Interviewer: The target is a single-stranded DNA-binding protein from Sphaerimonospora: MHRNEVVLVGRLSMEPVHRDLPSGNVLTQWRLAVRRPAGHPGCQRSDAVECATFDDSVRDMLDGWRLDDVVEVEGALRRRWWRGGNRYEVEVSTARRVEEE

The starting nanobody is: EVQLVESGGGLVQPGGSLRLSCAASGSIIDDNDMAWYRQAPGKGRELVAGISDTGKTAYADSVKGRFTISRDNAKNTLYLQMNSLRPEDTAVYYCAFTPYYGAPDDLETYWGQGTLVTVSS

Predicted complex (target, then binder):
Amino acid sequence: MHRNEVVLVGRLSMEPVHRDLPSGNVLTQWRLAVRRPAGHPGCQRSDAVECATFDDSVRDMLDGWRLDDVVEVEGALRRRWWRGGNRYEVEVSTARRVEEE
Amino acid sequence: EVQLVESGGGLVQPGGSLRLSCAASGSIIDDNDMAWYRQAPGKGRELVAGISDTGKTAYADSVKGRFTISRDNAKNTLYLQMNSLRPEDTAVYYCAFTPYYGAPDDLETYWGQGTLVTVSS
């Protein structure tokens, strides 16, 4: 019905960390650096994209990831509560390392 | 601003029941893992029950089968139904959550003021 789909390929800039929650869920969080397309001559920028999963099977997909690996994530954009306002993350449903061509 | 306000505590005999409520500001109940903790005199706070934003629940062994955590997102309210109460359930009960976001070392748990439950003859 509604559509919310995100696909990103980027460099792992924070390795996955895990936190046990009171519900019994495990929250896993990581970060990607995603380079922007060239906008101005000689100017390039990256975005830091927060990624998360509550799903054990997705967590298994992250096995062996190291800083600076190029990885692909698919998921949905989520707004999460934060004291200073809203924070957005990608809640990941699929993840894999990307092989160099 | 974060506001968590517990109510429903009181004095009850062993075997009795109470229902605790926690009124929360904004969409806190919807967006977070919520929990009830308790602190008995002279002891540390202990986790009693947790509920995820999707409704998954977990309970401390000492309360399984007797306590039920639930939420009503339309009312921004978290509940703890406590049945078959025992003297050892006497404690101040707190509604709490820890946001998903923040630096790992900066994650701060937010607590209500607490509501006293006393179980005695």

Designer: All the structures and binding effects discussed here are computed predictions, not measurements.

Interviewer: Numbering sequentially along each chain, what does P99Q in the binder's CDR3 do?

Designer: It is predicted to strengthen binding, and this variant becomes the running best. Proline lies against target W81 and makes a backbone hydrogen bond to target R19, while glutamine has no lasting partner. The pose shifts: binder V2, I28 and F97 leave W81, and binder D31, D33 and K56 gain contacts with target F54, S23 and G24, respectively. The benefit may come from that repositioning.

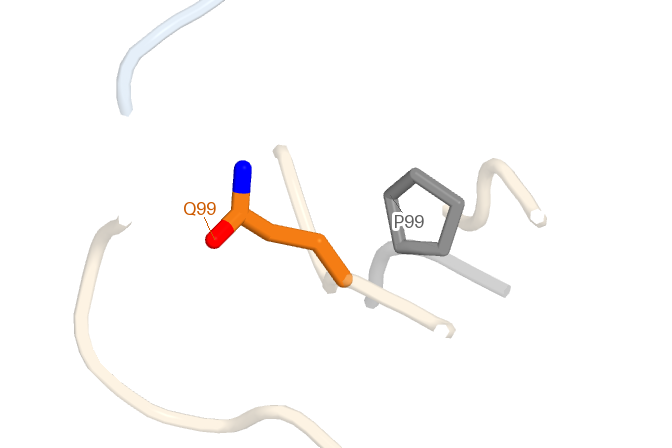
P99Q, with the old binder laid onto the new pose, the old side chain gray and the new orange; target residues, otherwise blue, are too distant to appear. Throughout, dashed lines are the polar contacts of just the one model drawn; only those that persist from model to model count as bonds in the text.

Interviewer: What about D33T in CDR1, T57S in CDR2 and L107M in CDR3?

Designer: Predicted affinity falls. Binder D33 hydrogen-bonds to the backbone and side chain of target S23. Threonine stays against that loop but loses those bonds and the contact with target L21. The other substitutions leave their contacts unchanged, so D33T is the likeliest cause.

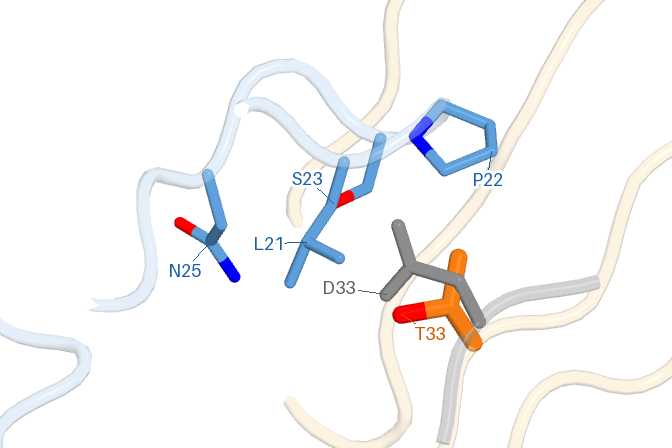
D33T beside target L21, P22, S23 and N25.

Interviewer: How do K56L, A58N and G102W fare together?

Designer: They are expected to hurt. Leucine rests on target N25 but gives up the lysine's salt bridge to target D56 and hydrogen bond to target G24. Asparagine bonds to the backbone of target P22, and tryptophan meets target E89. Meanwhile, binder Y100 and A103 lose hydrogen bonds to target Q29 and R87. The lost polar contacts may outweigh the gains.

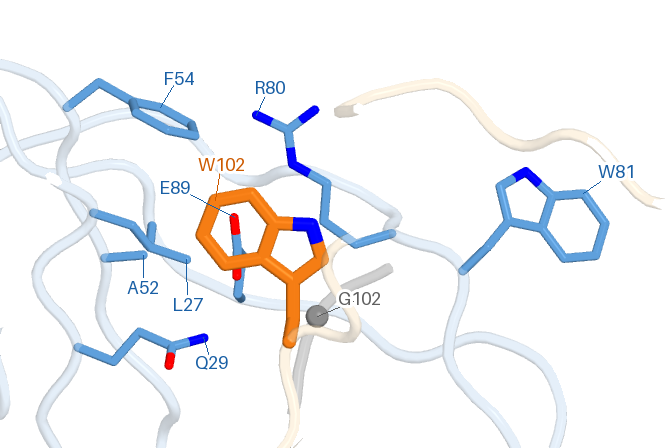
G102W among target residues including F54, R80, W81 and E89.

Interviewer: And G50A, Y100E and A103I?

Designer: That variant is far less likely to bind, by the model, and has no reliable placement. In the running best, binder Y100 lies against target L27, F54 and E89, among others. Glutamate would remove the ring and bring a negative charge near E89, a plausible penalty, though the other substitutions may contribute.

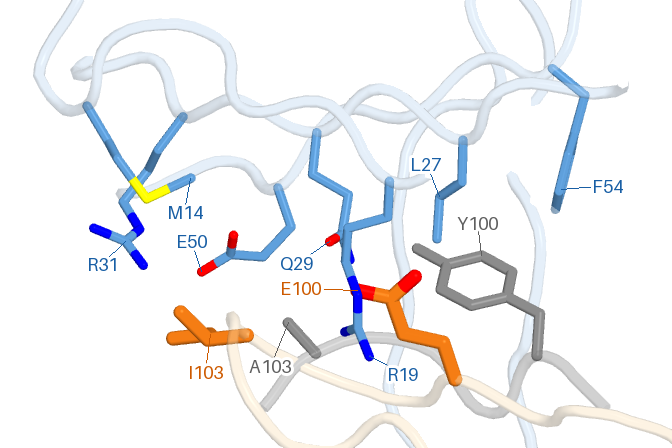
Y100E and A103I laid onto the earlier pose, near target L27, Q29, E50 and F54.

Interviewer: What happens with I51W, S52P and P104T?

Designer: Predicted affinity drops sharply, and no convincing complex emerges. Binder I51 and S52 only graze the target around S23, while binder P104 leans on target R87. A bulky tryptophan next to a proline could distort CDR2, but the contacts don't settle the cause.

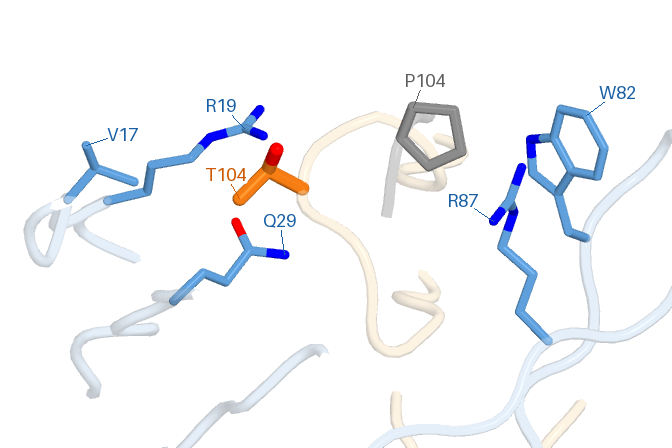
P104T laid onto the earlier pose, near target R19, W82 and R87.

Interviewer: What do G102P, A103G and D106P do in CDR3?

Designer: They are predicted to strengthen binding and are carried forward. Binder P102 settles against target R80 and R87, where glycine offers little contact. The backbone bond at binder position 103 moves from target R87 to Q29. Binder P106 trades the aspartate's salt bridge and hydrogen bond for packing against target R19, L27 and Q29, and binder P104 gains a backbone bond to R19. Prolines restrict backbone motion and may hold the loop in a suitable shape.

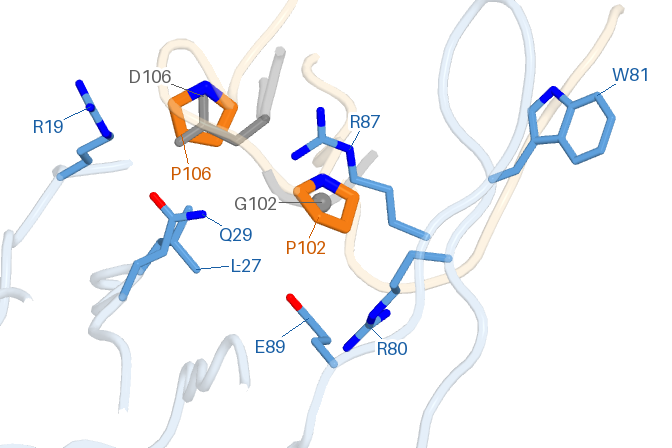
G102P and D106P with target R19, L27, Q29, R80 and R87.

Interviewer: And D105G on its own?

Designer: It is expected to hurt. The aspartate has no stable partner, and glycine adds a backbone bond to target R19. Other contacts form too, but binder K56 loses its salt bridge, and binder D31 and Y101 come away from target F54 and W81. This mixed exchange doesn't clearly explain the result.

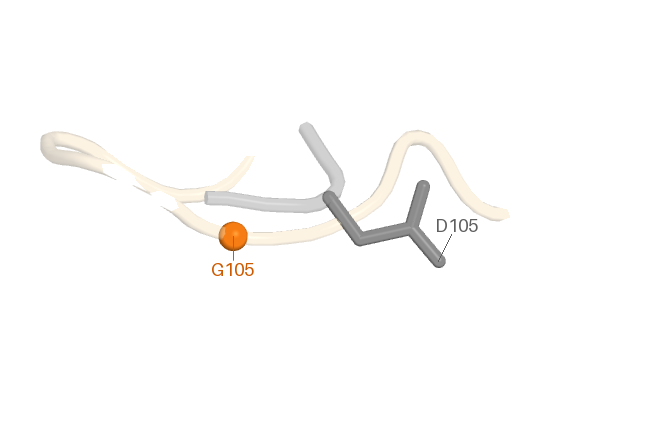
D105G, with no target residue near enough to draw.

Interviewer: How about T98V, Q99P and Y101T?

Designer: Predicted affinity rises, making this the running best. Valine turns a glancing contact with target P22 into nonpolar packing. Binder position 101 gives up the tyrosine's contacts with target W81 and W82 for a backbone bond to target Q29, while the restored P99 has no steady partner. Binder Y100 also reaches target L21, and binder K56 switches from target G24 to N25. No single substitution can take the credit.

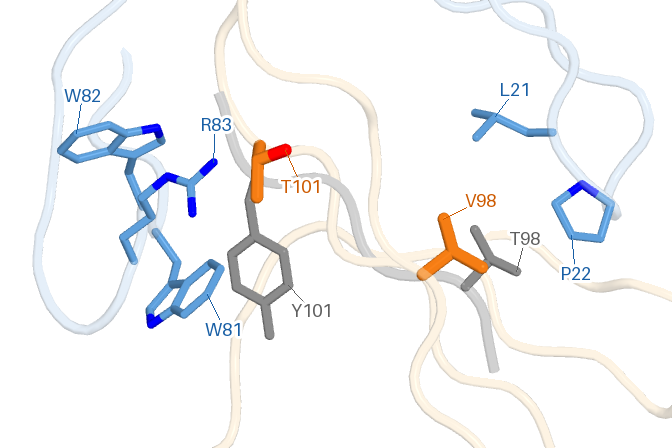
Y101T and T98V with target L21, P22, W81, W82 and R83.

Interviewer: What comes of N32G, P104G and D105G together?

Designer: They are expected to help, and all are kept. Binder position 32 makes no lasting contact either way. Binder G104 loses the proline's contact with target M14 but keeps the backbone bond to target R19 and adds one to Q29. Binder G105 also bonds to R19, and binder V2 and P99 regain target W81. Glycines may let the backbone approach the target's strands more closely. Since D105G alone is unfavorable in an earlier design, its effect may depend on its neighbors or be outweighed here.

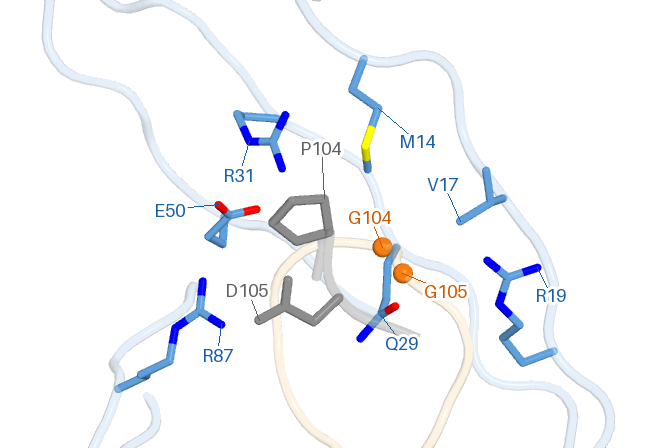
P104G and D105G with target M14, R19, Q29 and R31.

Interviewer: What about D33Y, Y100T and E108W?

Designer: They are predicted to weaken binding greatly, leaving no trustworthy pose. The variant removes both the aspartate that bonds to target S23 and the ring that covers target L21, L27 and F54. Either loss could matter, as could extra bulk at binder position 108, where glutamate only skims target R83.

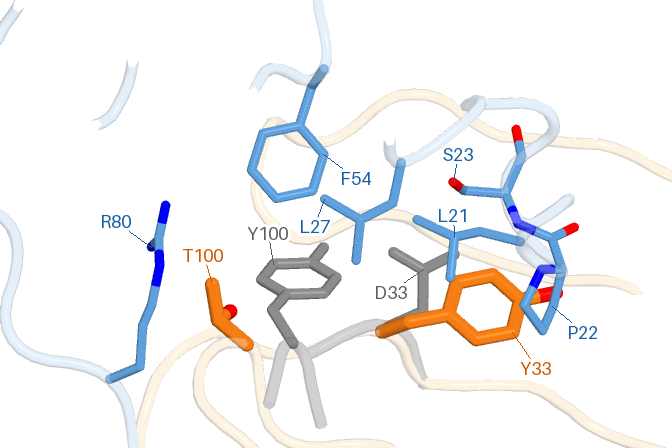
D33Y and Y100T laid onto the earlier pose, near target L21, S23, L27 and F54.

Interviewer: And F97W, P99H and G104E?

Designer: Predicted affinity falls steeply. Tryptophan and histidine both keep contact with target W81, and histidine adds a bond to its backbone. Glutamate forms a salt bridge with target R87, but the glycine's backbone bonds to target R19 and Q29 disappear, as does binder G103's bond to target R31. Those backbone bonds may be worth more than the new charge pair.

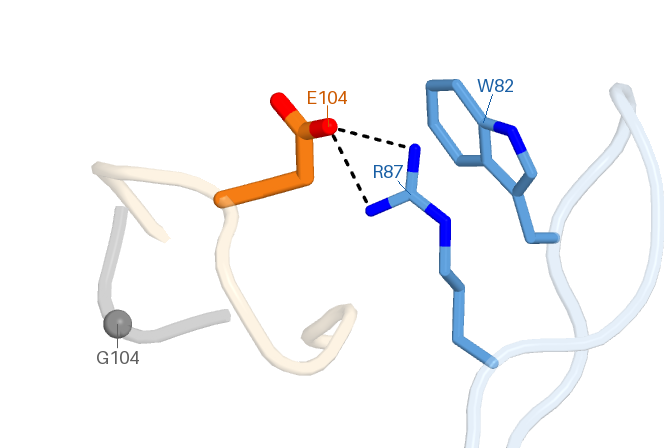
G104E, with the old binder laid onto the new pose, beside target W82 and R87.

Interviewer: How does the variant with K56P, G103D and G104S compare?

Designer: It is less likely to bind, by the model. Proline loses the lysine's hydrogen bond to target N25. Binder position 103 moves its backbone bond from target R31 to R19, and binder S104 touches target M14 instead of bonding to R19 and Q29. Side chains may disrupt a loop shape that glycine allows.

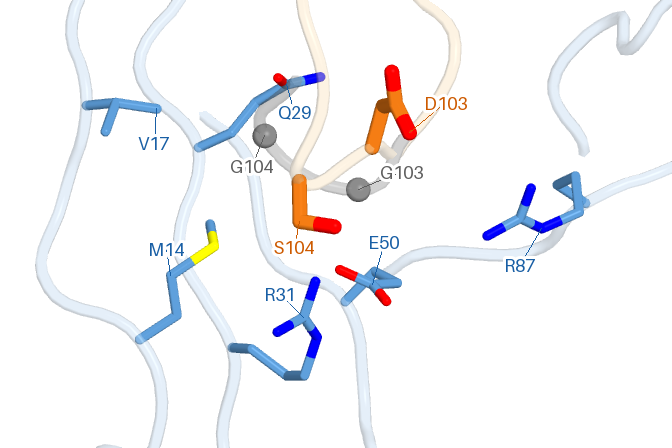
G103D and G104S near target M14, Q29 and R31.

Interviewer: What does D33S do alone?

Designer: It is predicted to weaken binding greatly. Serine still touches target P22 but loses target L21 and the hydrogen bonds to S23. Farther away, binder V2 and P99 leave target W81, and binder K56 releases target N25. Like threonine earlier, serine fails to reproduce the aspartate's bonds, suggesting that this loop needs the carboxylate's reach and geometry.

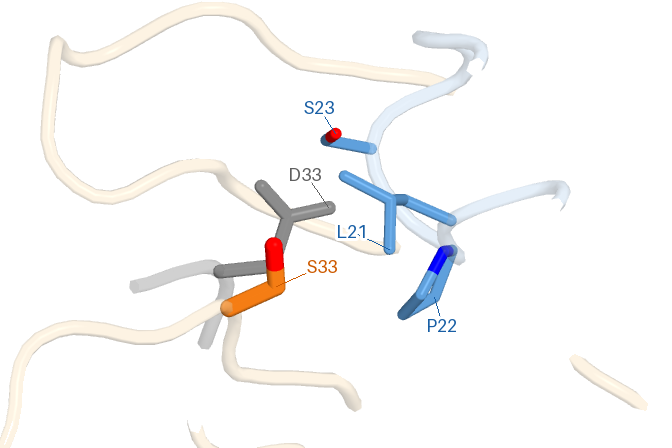
D33S beside target L21, P22 and S23.

Interviewer: What about G50K, Y100L and G103A?

Designer: They are expected to hurt badly, and the binder cannot be placed with confidence. Leucine is hydrophobic but may not cover target L21, L27 and F54 as tyrosine does. Lysine could also crowd the region near target P22, and alanine could disturb the backbone bond to target R31.

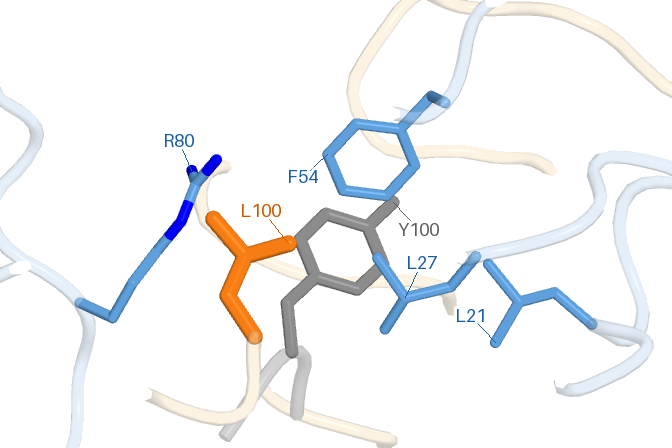
Y100L laid onto the earlier pose, with target L21, L27, F54 and R80.

Interviewer: And I28H, G50R and L107F?

Designer: Binding is far less likely, by the model, with no dependable pose. In the running best, binder I28 rests on target W81, and binder L107 on target R19 and L27. Reshaping both could spoil the fit, and arginine may be too large for binder position 50.

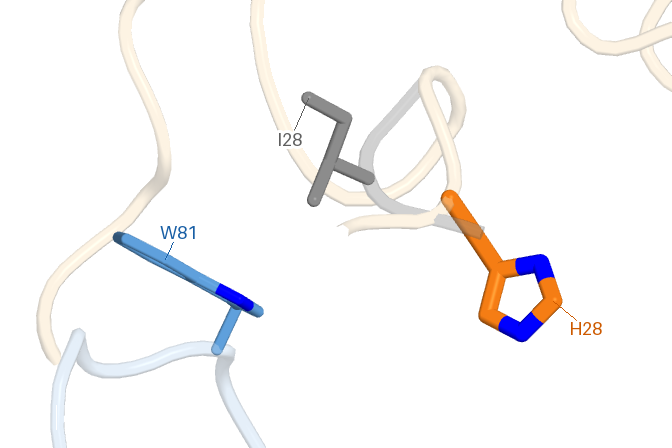
I28H laid onto the earlier pose, beside target W81.

Interviewer: What is the effect of P102D by itself?

Designer: Predicted affinity falls. Proline nestles among target E50, R80, R87 and E89, with a backbone bond to R87. Aspartate merely brushes target W82 and R83, and binder T101 and G104 lose their backbone bonds, although binder Y100 gains one. The proline appears both to fill this site and to organize the surrounding loop.

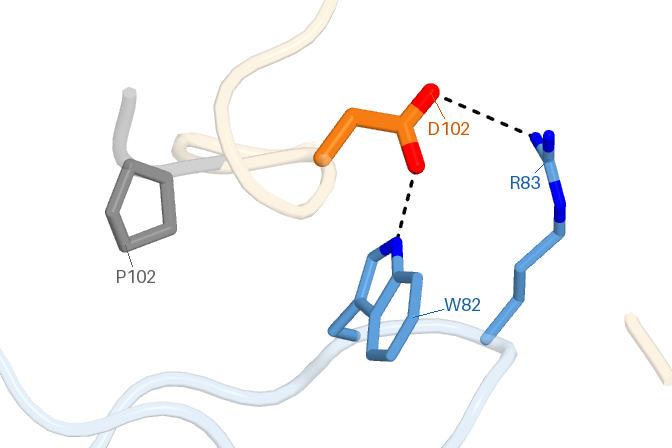
P102D, with the old binder laid onto the new pose, near target W82 and R83.

Interviewer: How do G50F, P102Y and P106Y fare?

Designer: They are predicted to weaken binding severely, and no credible arrangement remains. Binder G50 and P106 have only marginal target contact, whereas P102 is well packed. Aromatic replacements could cause crowding while removing the prolines' restraint on CDR3, but their effects can't be separated.

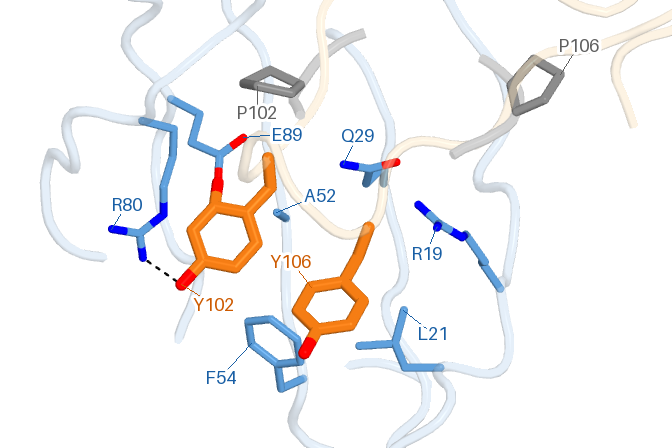
P102Y and P106Y laid onto the earlier pose, near target R19, Q29, R80 and E89.

Interviewer: What about D33W, K56S and P102Q?

Designer: Predicted affinity falls a long way, and the pose is uncertain. The replaced residues bond to target S23, N25 and R87, respectively, so several anchors probably suffer together. That fits the unfavorable single substitutions at binder positions 33 and 102.

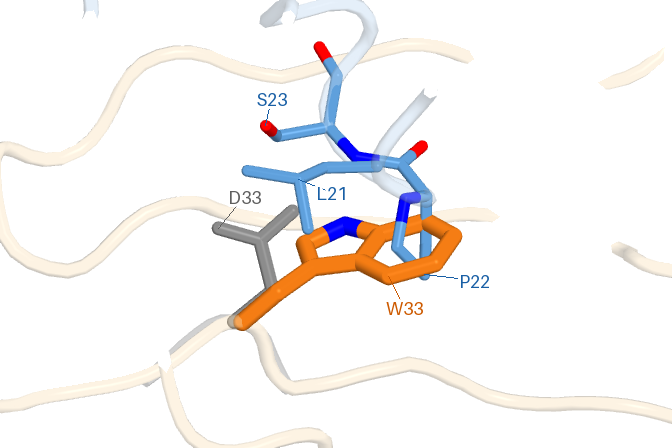
D33W laid onto the earlier pose, beside target L21, P22 and S23.

Interviewer: And P102G, G104F and P106E?

Designer: They are expected to hurt. Glycine loses the proline's packing, phenylalanine lies against target R31, and glutamate hardly reaches target W82. Binder positions 102 through 105 all lose their backbone bonds, and binder L107 leaves target L27. The new aromatic contact apparently cannot compensate.

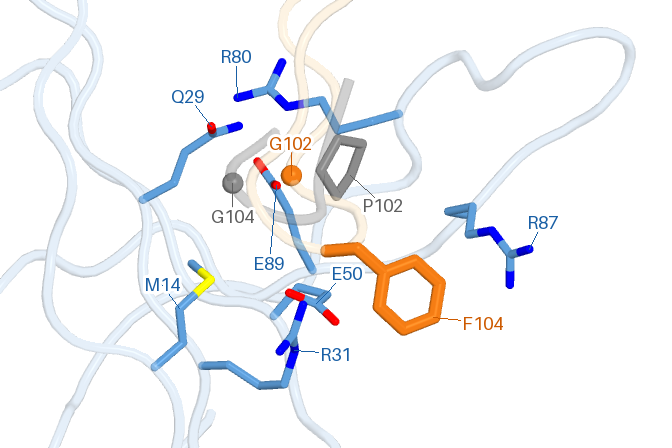
P102G and G104F among target Q29, R31, E50, R80 and R87.

Interviewer: Which design is best overall?

Designer: The one formed when N32G, P104G and D105G join the running best. It also carries T98V, Y101T, G102P, A103G and D106P, with position 99 back to proline. It is predicted to bind far more strongly than the starting nanobody, with a confidently modelled interface.

Its sequence is: EVQLVESGGGLVQPGGSLRLSCAASGSIIDDGDMAWYRQAPGKGRELVAGISDTGKTAYADSVKGRFTISRDNAKNTLYLQMNSLRPEDTAVYYCAFVPYTPGGGPLETYWGQGTLVTVSS

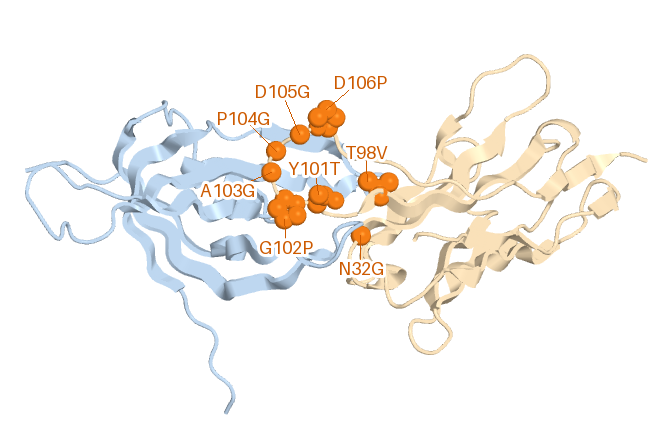
The final complex, with the target pale blue, the binder pale orange and side chains that differ from the start as orange spheres.

Interviewer: What does this target want from a binder?

Designer: The predictions favor aspartate at binder position 33 to hydrogen-bond with target S23, and proline at binder position 102 to fit among target E50, R80, R87 and E89. Single substitutions support both choices.

With less direct evidence, they favor an aromatic Y100 over target L21, L27 and F54, a nonpolar V98 against target P22, and K56 bonding to target N25. Hydrophobic binder residues, including I28, F97 and P99, gather around target W81, while binder L107 covers target R19 and L27. Glycines at binder positions 103 to 105 offer backbone hydrogen bonds to target R19, Q29 and R31.

The predictions disfavor replacing binder D33, even with a small polar residue, giving up P102 or the Y100 ring, and adding side chains back at positions 103 and 104. Enlarging binder G50 also looks risky, though it only occurs alongside other substitutions.